# Antibody Fv designs against a bacterial DUF2620 domain-containing protein

Target, a DUF2620 domain-containing protein from Bacteria: MKKIVIGGQIDKNEVKDLVEKFSEGQFEIDIKSDLDAAMAVKSGQADYYVGACNTGGGGALAMALALLGRENCVTVSMPGNVMPEAEIRENVQSGKTAFGFTAQHKETVIPIIMDELKKTII

Starting Fv, numbered sequentially along each chain: VH: QVQLQQSDAELVKPGASVKISCKASGYTFINREFHWVKQKPEQGLEWIGYINPKFDNTKYNEKFKGKATLTADKSSSTAYMQLNSLTSEDSAVYFCKMTRGEYWGQGTTLTVSS VL: DIVMTQSQKFMSTSLGNRVSVTCKASQNINELLAWFQQKPGQSPKTLIYSASRRASGVPDRFTGSGSGTDFTLTINNVQSEDLAEYFCQQYYTVPLTFGGGTKLEIK

Backbone model:
């Protein structure tokens, strides 16, 4: 199975639970530190990174940006600003592997990310 | 329009090697898995393995380790499969398939004949 | 390795009918099952992924169902262009494995 690692600064268990719910049994899901999560994706031990913080992608994606590169990462929400659904879908479709967001928006963005990821693995 | 174009049919002698190519066009060659599949009329479809060029990740069917080597060239958007030490059992049609977008190459027929 | 079994090697039907192609996995694969169509002389085409989700551009008359070990592809209102061989494939674990195929003949 493809693997999603949960990183980020906050709400790791809540993010994991949402990712599990919307994965519908199609992904293995594990919680790791930001460093271990980014290393797992870089080495191919994991396929995708999902993480939350209070400010969006910056705190959630610091190690992913350093190890995977800016072109592989996307911030899909910040306080007061959620990326439009079509744009979230386009970023998954383009091949992004690391997704950061504000924890308040986890119920909004995770379903969209997961719907597109399920299409990506086939 | 996304297309996977495979190299032409090959006729080769036993013991030789061949390198089959799969070029992606109309699409960025980034963060997709390129799978290789063998089809013989009476044995159906067999999965050989995949490569993801992003971080050079590969996985192989154990049956094909040593037989097949998967590589990719990002600059030309081309995935390759090399088949070594060919025998008549390697005669088949070989397909490449890219994940997401449901794209298959047209197939490459390999005939190994003395 | 996970063995995928399509017990019906050949099926025959008439235009407009409904047919069901079955596929059984040797162990639980959740919903990580795809269906492929291969017309004579062509490369395979993905019809269904995640057991029940249609790939882009696939007509609504193709539906997939099942989970765990027992899966079904249903073709409603069979059309002449549905003359093909149908394969299931699991992508739960490596090596990825295919069913033996079911050839659909249209009278």

All structures and effects on binding described here came from computation, not experiment.

## CDR-H2 and the CDR-L2 region

The first mutant had alanine in place of VH Lys54 and was predicted to strengthen binding. In CDR-H2, the lysine had hydrogen-bonded to the target's Asn72 and packed against Asn72 and Thr97, whereas alanine made no lasting contact. Lost contacts do not explain a gain, though burying and immobilizing a long charged side chain may have cost more than it returned. This mutant became the running best.

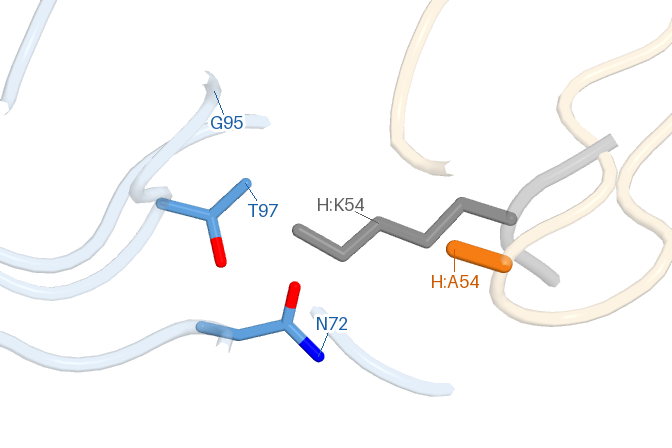
Alanine (orange) in place of VH Lys54 (gray), with the target's Asn72, Gly95 and Thr97 in blue. The close-ups each come from a single predicted structure, whose polar contacts are dashed; the text counts only contacts that most of the models share.

Glutamate in place of VH Asn57, in the same loop, was predicted to weaken binding. The asparagine had only grazed the target's Val41 to Gly44. Glutamate lost that touch, and nearby VH Phe55 came away from the target's Lys42 and Leu68. A carboxylate may be a poor match for a stretch offering backbone carbonyls, to which it cannot donate hydrogen bonds. The edit was dropped.

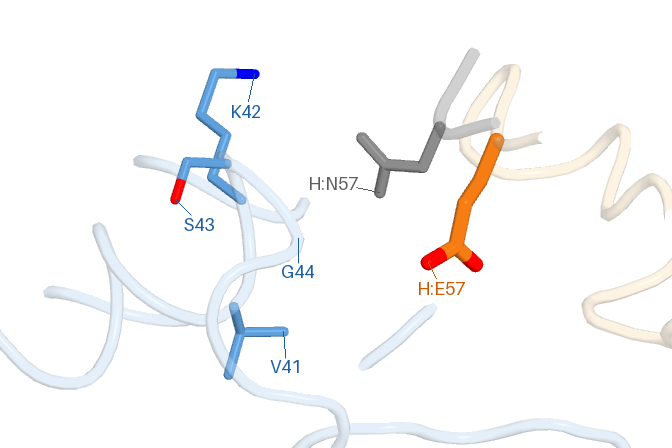
Glutamate in place of VH Asn57, beside the target's Val41, Lys42, Ser43 and Gly44.

With isoleucine in place of VL Tyr49 and glutamate in place of VL Arg53, predicted binding was essentially unchanged. The framework tyrosine had packed on the target's Lys119 and Ile122, and isoleucine reached only Ile122. The CDR-L2 arginine had formed salt bridges with the target's Glu24 and Asp115, while glutamate made no steady contact. Those bridges may have been worth little, being offset by repulsion from the target's nearby Lys118. Neither edit was kept.

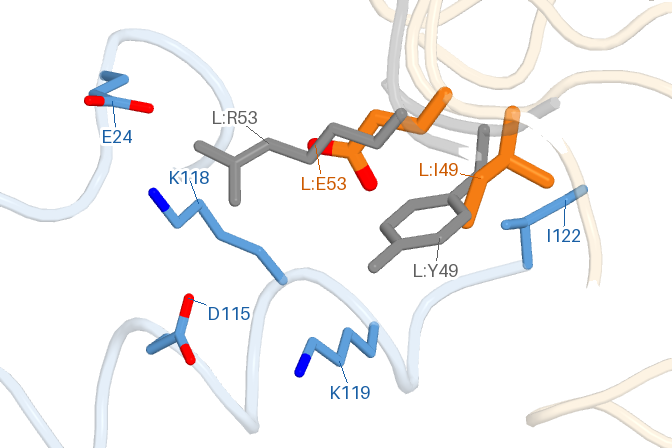
Isoleucine in place of VL Tyr49 and glutamate in place of VL Arg53, near the target's Glu24, Asp115, Lys118, Lys119 and Ile122.

## CDR-H3 and the surrounding loops

Valine in place of VH Glu33, together with tyrosine in place of VH Arg100, was predicted to weaken binding greatly. The CDR-H1 glutamate had formed a salt bridge with the target's Lys2, although it also lay close to the acidic Asp47. In CDR-H3, the arginine had packed on the target's Gln93 and Thr120 and made backbone hydrogen bonds with Thr120 and Ile122. The mutant could not be placed reliably on the target, so its contacts were unknown. Losing the salt bridge or adding a rigid ring could each have been responsible, and both edits were discarded.

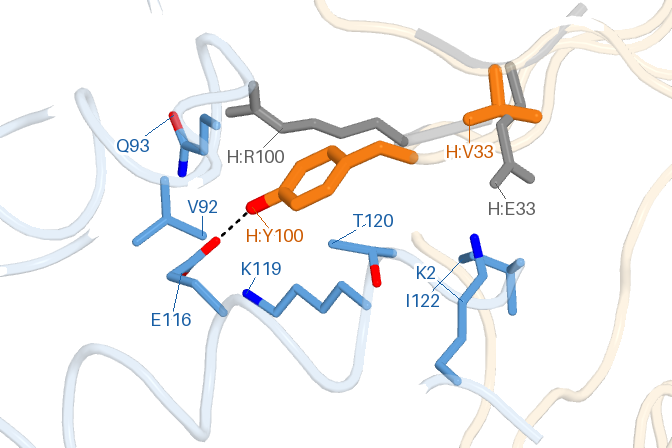
Tyrosine in place of VH Arg100 and valine in place of VH Glu33, with the target's Lys2, Gln93, Thr120 and Ile122.

A mutant with lysine in place of VH Asn52 and glycine in place of VH Arg100 was predicted to strengthen binding greatly. Asn52, in CDR-H2, had made no steady contact, and lysine just reached the target's Asp47 and Thr97. Glycine gave up the arginine's packing but kept the backbone hydrogen bonds with the target's Thr120 and Ile122. VH Thr99 gained packing on the target's Ile121 and VH Asn57 bonded to the backbone of Lys42, while VH Asn31 lost its bond to Gly95. Removing a side chain may have let CDR-H3 settle more closely, but the lysine could also have contributed. Both edits entered the running best.

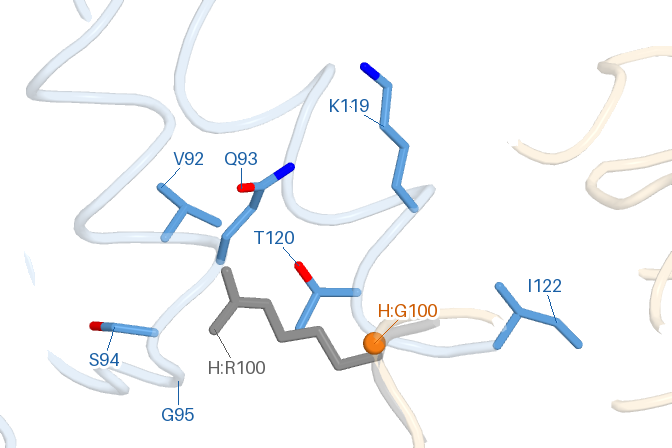
Glycine in place of VH Arg100, near the target's Gln93, Lys119, Thr120 and Ile122.

Leucine in place of VH Arg32 and leucine in place of VL Ala55 were together predicted to strengthen binding. In CDR-H1, the arginine's hydrogen bond to the backbone of the target's Gln93 gave way to packing on Ser94 and Gly95. In CDR-L2, leucine reached the target's Lys119, which alanine had not. VH Tyr27 gained a hydrogen bond to the backbone of the target's Ser94, VH Ile30 packed on that serine, and VH Lys52 formed a salt bridge with Asp47, although VL Ala34 lost contact with Ile122. Small target residues leave backbone exposed, which plausibly suited a nonpolar side chain lying against it. This pair was carried forward in the new running best.

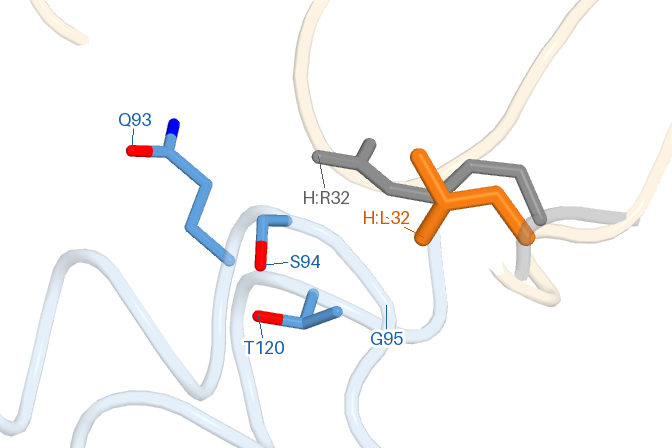
Leucine in place of VH Arg32, beside the target's Gln93, Ser94 and Gly95.

Alanine in place of VH Gly101, combined with arginine in place of VL Ser50, was predicted to weaken binding sharply. The CDR-H3 glycine had brushed the target's Ile122, and alanine made no steady contact. In CDR-L2, the serine's hydrogen bond to the target's Gln26 was exchanged for packing on it and a salt bridge with Glu24, close to the positive Lys118. Packing was lost between VH Leu32 and the target's Ser94, VH Thr99 and Ile121, and VL Tyr49 and Lys118. Either enlarged side chain may have shifted the fit, and the running best stood.

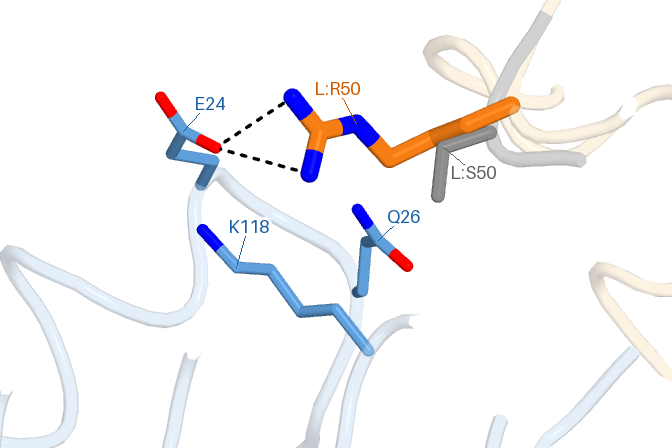
Arginine in place of VL Ser50, among the target's Glu24, Gln26 and Lys118.

## CDR-L3, CDR-L1 and CDR-H1

Aspartate in place of VL Tyr92 was predicted to weaken binding. This CDR-L3 position kept its backbone hydrogen bond with the target's Met1 but no longer packed on it. Elsewhere, VH Ile30 left the target's Ser94 and VH Asn31 gained a hydrogen bond to Asn72. A short charged group was probably a poor substitute for an aromatic ring against methionine, and the tyrosine stayed.

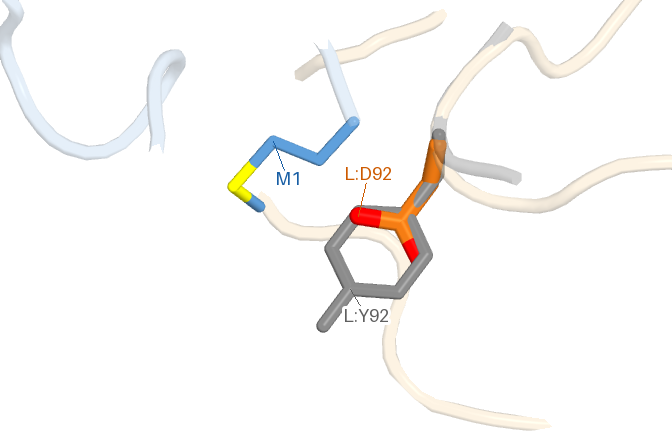
Aspartate in place of VL Tyr92, next to the target's Met1.

Asparagine in place of VH Ile30 and threonine in place of VL Leu32 left predicted binding about level. The CDR-H1 isoleucine had packed on the target's Ser94, Gly95 and Lys96. Asparagine still lay against Gly95 and hydrogen-bonded to the backbone of Ser94, perhaps a fair trade. In CDR-L1, threonine packed on the target's Gln26 as leucine had. New contacts from VH Asn31 to the target's Asn72 and from VL Asn30 to Gly25 brought no net gain, and the pair was not adopted.

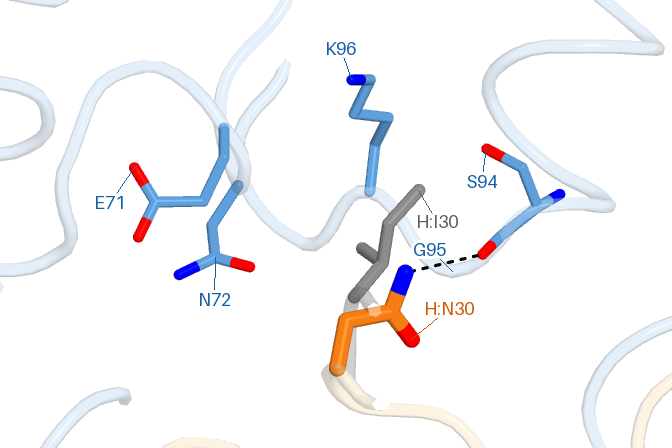
Asparagine in place of VH Ile30, near the target's Ser94, Gly95 and Lys96.

Binding was predicted to weaken with leucine in place of VH Ile30 and methionine in place of VL Asn30. Although it is an isomer of isoleucine, leucine held no contact with the target's Ser94 to Lys96, suggesting that greasiness alone was not enough there. Methionine packed on the target's Gly25 but gave up the asparagine's hydrogen bond to its backbone. VH Lys97 also lost its bond to the backbone of the target's Ile122. Both edits were set aside.

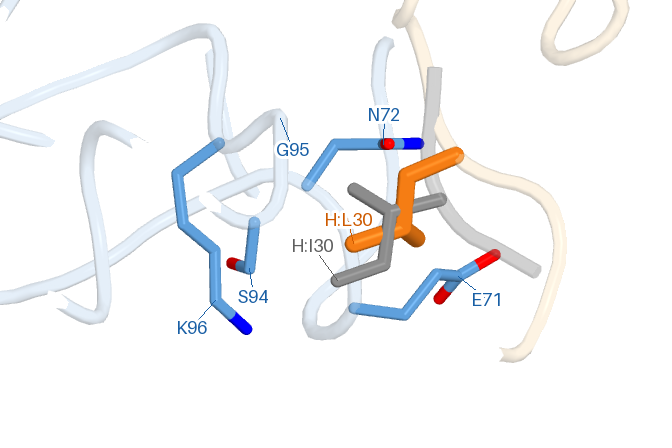
Leucine in place of VH Ile30, near the target's Ser94, Gly95 and Lys96.

Tryptophan in place of VH Glu33, paired with phenylalanine in place of VL Tyr91, was predicted to weaken binding by a large margin. Tryptophan packed on the target's Asp47 and Tyr48 at the expense of the salt bridge with Lys2. In CDR-L3, phenylalanine preserved the tyrosine's packing on the target's Ile121 and Ile122. VH Tyr27, Ile30 and Leu32 all lost the target's Ser94, while VH Asn31 picked up Ser94 and Gly95. This rearrangement of CDR-H1 made tryptophan the likelier cause, though it was not tested alone. The running best was retained.

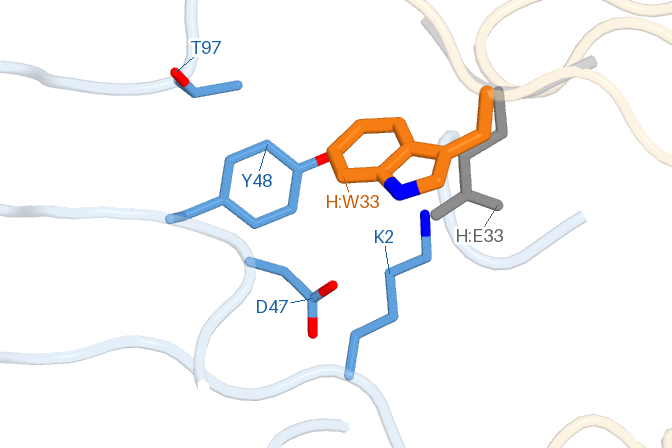
Tryptophan in place of VH Glu33, with the target's Lys2, Asp47 and Tyr48.

## The light-chain rim and the heavy-chain loops

Proline in place of VL Leu32 and tyrosine in place of VL Leu55 made little difference to predicted binding. Each kept its predecessor's packing partner on the target, Gln26 for proline and Lys119 for tyrosine. VL Ser56 gained a hydrogen bond to that lysine, while VL Glu31 came near the like charge of the target's Glu24. Both positions appeared tolerant of different shapes, and the leucines were kept.

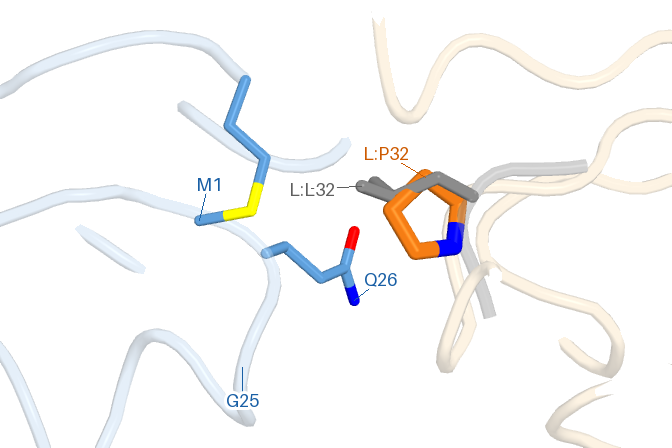
Proline in place of VL Leu32, near the target's Met1, Gly25 and Gln26.

The mutant with isoleucine in place of VH Phe55 and asparagine in place of VH Gly100 was predicted to weaken binding substantially. The CDR-H2 phenylalanine had packed on the target's Lys42 and Leu68, whereas isoleucine only skimmed Lys42 and Gly44. Asparagine, like glycine, hydrogen-bonded to the target's Gln93 and Thr120, and it added packing on Thr120. However, VH Tyr27, Ile30 and Leu32 again lost the target's Ser94. The missing ring, crowding at VH position 100, or both may have been responsible, and neither edit was taken up.

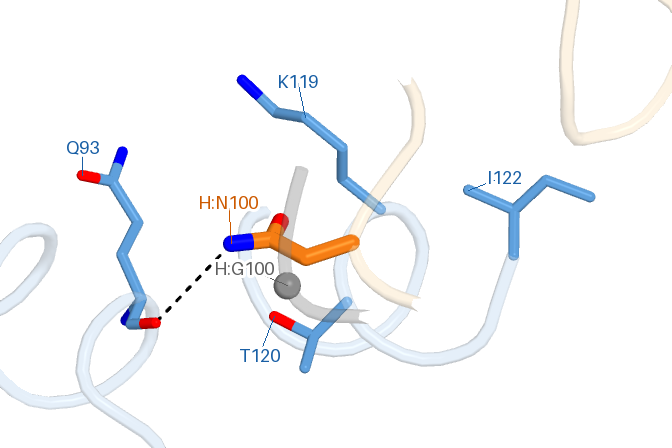
Asparagine in place of VH Gly100, near the target's Gln93, Lys119, Thr120 and Ile122.

Proline in place of VL Leu55 was predicted to leave binding much as it was. It gave up the leucine's packing on the target's Lys119 and made no steady contact of its own. That packing therefore seemed to matter little, hinting that the earlier gain from the paired leucines owed more to VH Leu32. The running best did not change.

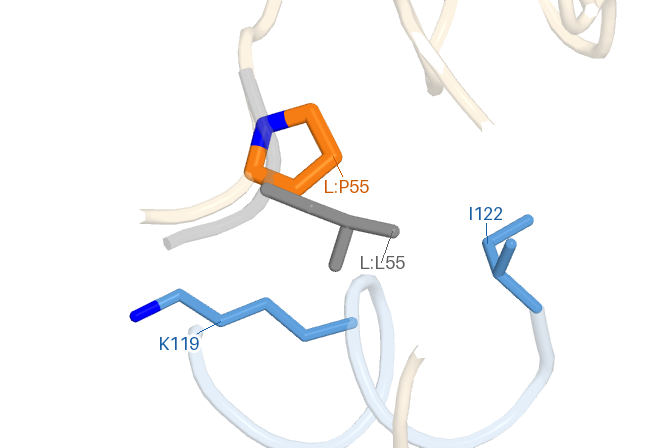
Proline in place of VL Leu55, near the target's Lys119 and Ile122.

## The overall interface

The best design carried lysine in place of VH Asn52, alanine in place of VH Lys54, glycine in place of VH Arg100, and leucine in place of both VH Arg32 and VL Ala55. It was predicted to bind far more strongly than the starting Fv, with a confidently modelled interface.

Final Fv: VH: QVQLQQSDAELVKPGASVKISCKASGYTFINLEFHWVKQKPEQGLEWIGYIKPAFDNTKYNEKFKGKATLTADKSSSTAYMQLNSLTSEDSAVYFCKMTGGEYWGQGTTLTVSS VL: DIVMTQSQKFMSTSLGNRVSVTCKASQNINELLAWFQQKPGQSPKTLIYSASRRLSGVPDRFTGSGSGTDFTLTINNVQSEDLAEYFCQQYYTVPLTFGGGTKLEIK

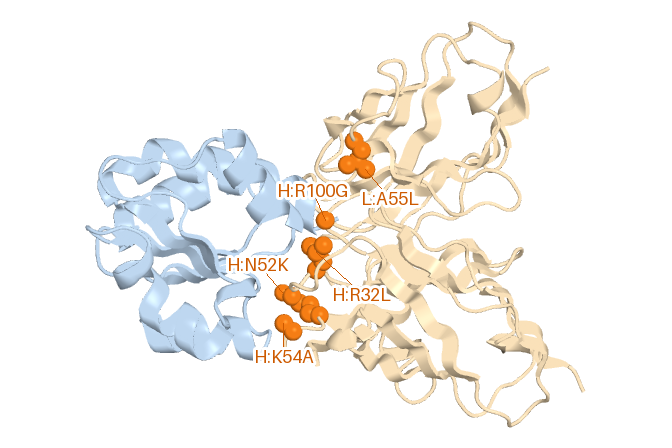
The whole final complex, with the target in pale blue, the binder in pale orange and the side chains that differ from the start as orange spheres.

The predictions favored a binder that held the target's C-terminal Thr120 to Ile122 and its Gln93 to Lys96 stretch at the same time. The first was met by backbone hydrogen bonding from VH Gly100 and packing from VH Thr99, VL Tyr49 and VL Tyr91. The second was met by nonpolar VH Ile30 and Leu32, with a hydrogen bond from VH Tyr27. Around these, the favored pattern was an acid at VH 33 for the target's Lys2, a base at VH 52 for Asp47, and aromatic rings at VH 55 for Lys42 and Leu68 and at VL 92 for Met1. Alanine was preferred to lysine at VH 54, and asparagines at VH 57 and VL 30 bonded to the target's backbone. VL 32 and VL 55 tolerated varied side chains.

The predictions argued against acids at VH 57 and VL 92, each tested alone. On the less certain evidence of paired edits, they also disfavored replacing VH Glu33 or Phe55 and enlarging VH Gly100, VH Gly101 or VL Ser50. A new local contact was a poor bargain when it came with the loss of VH Leu32's packing on the target's Ser94.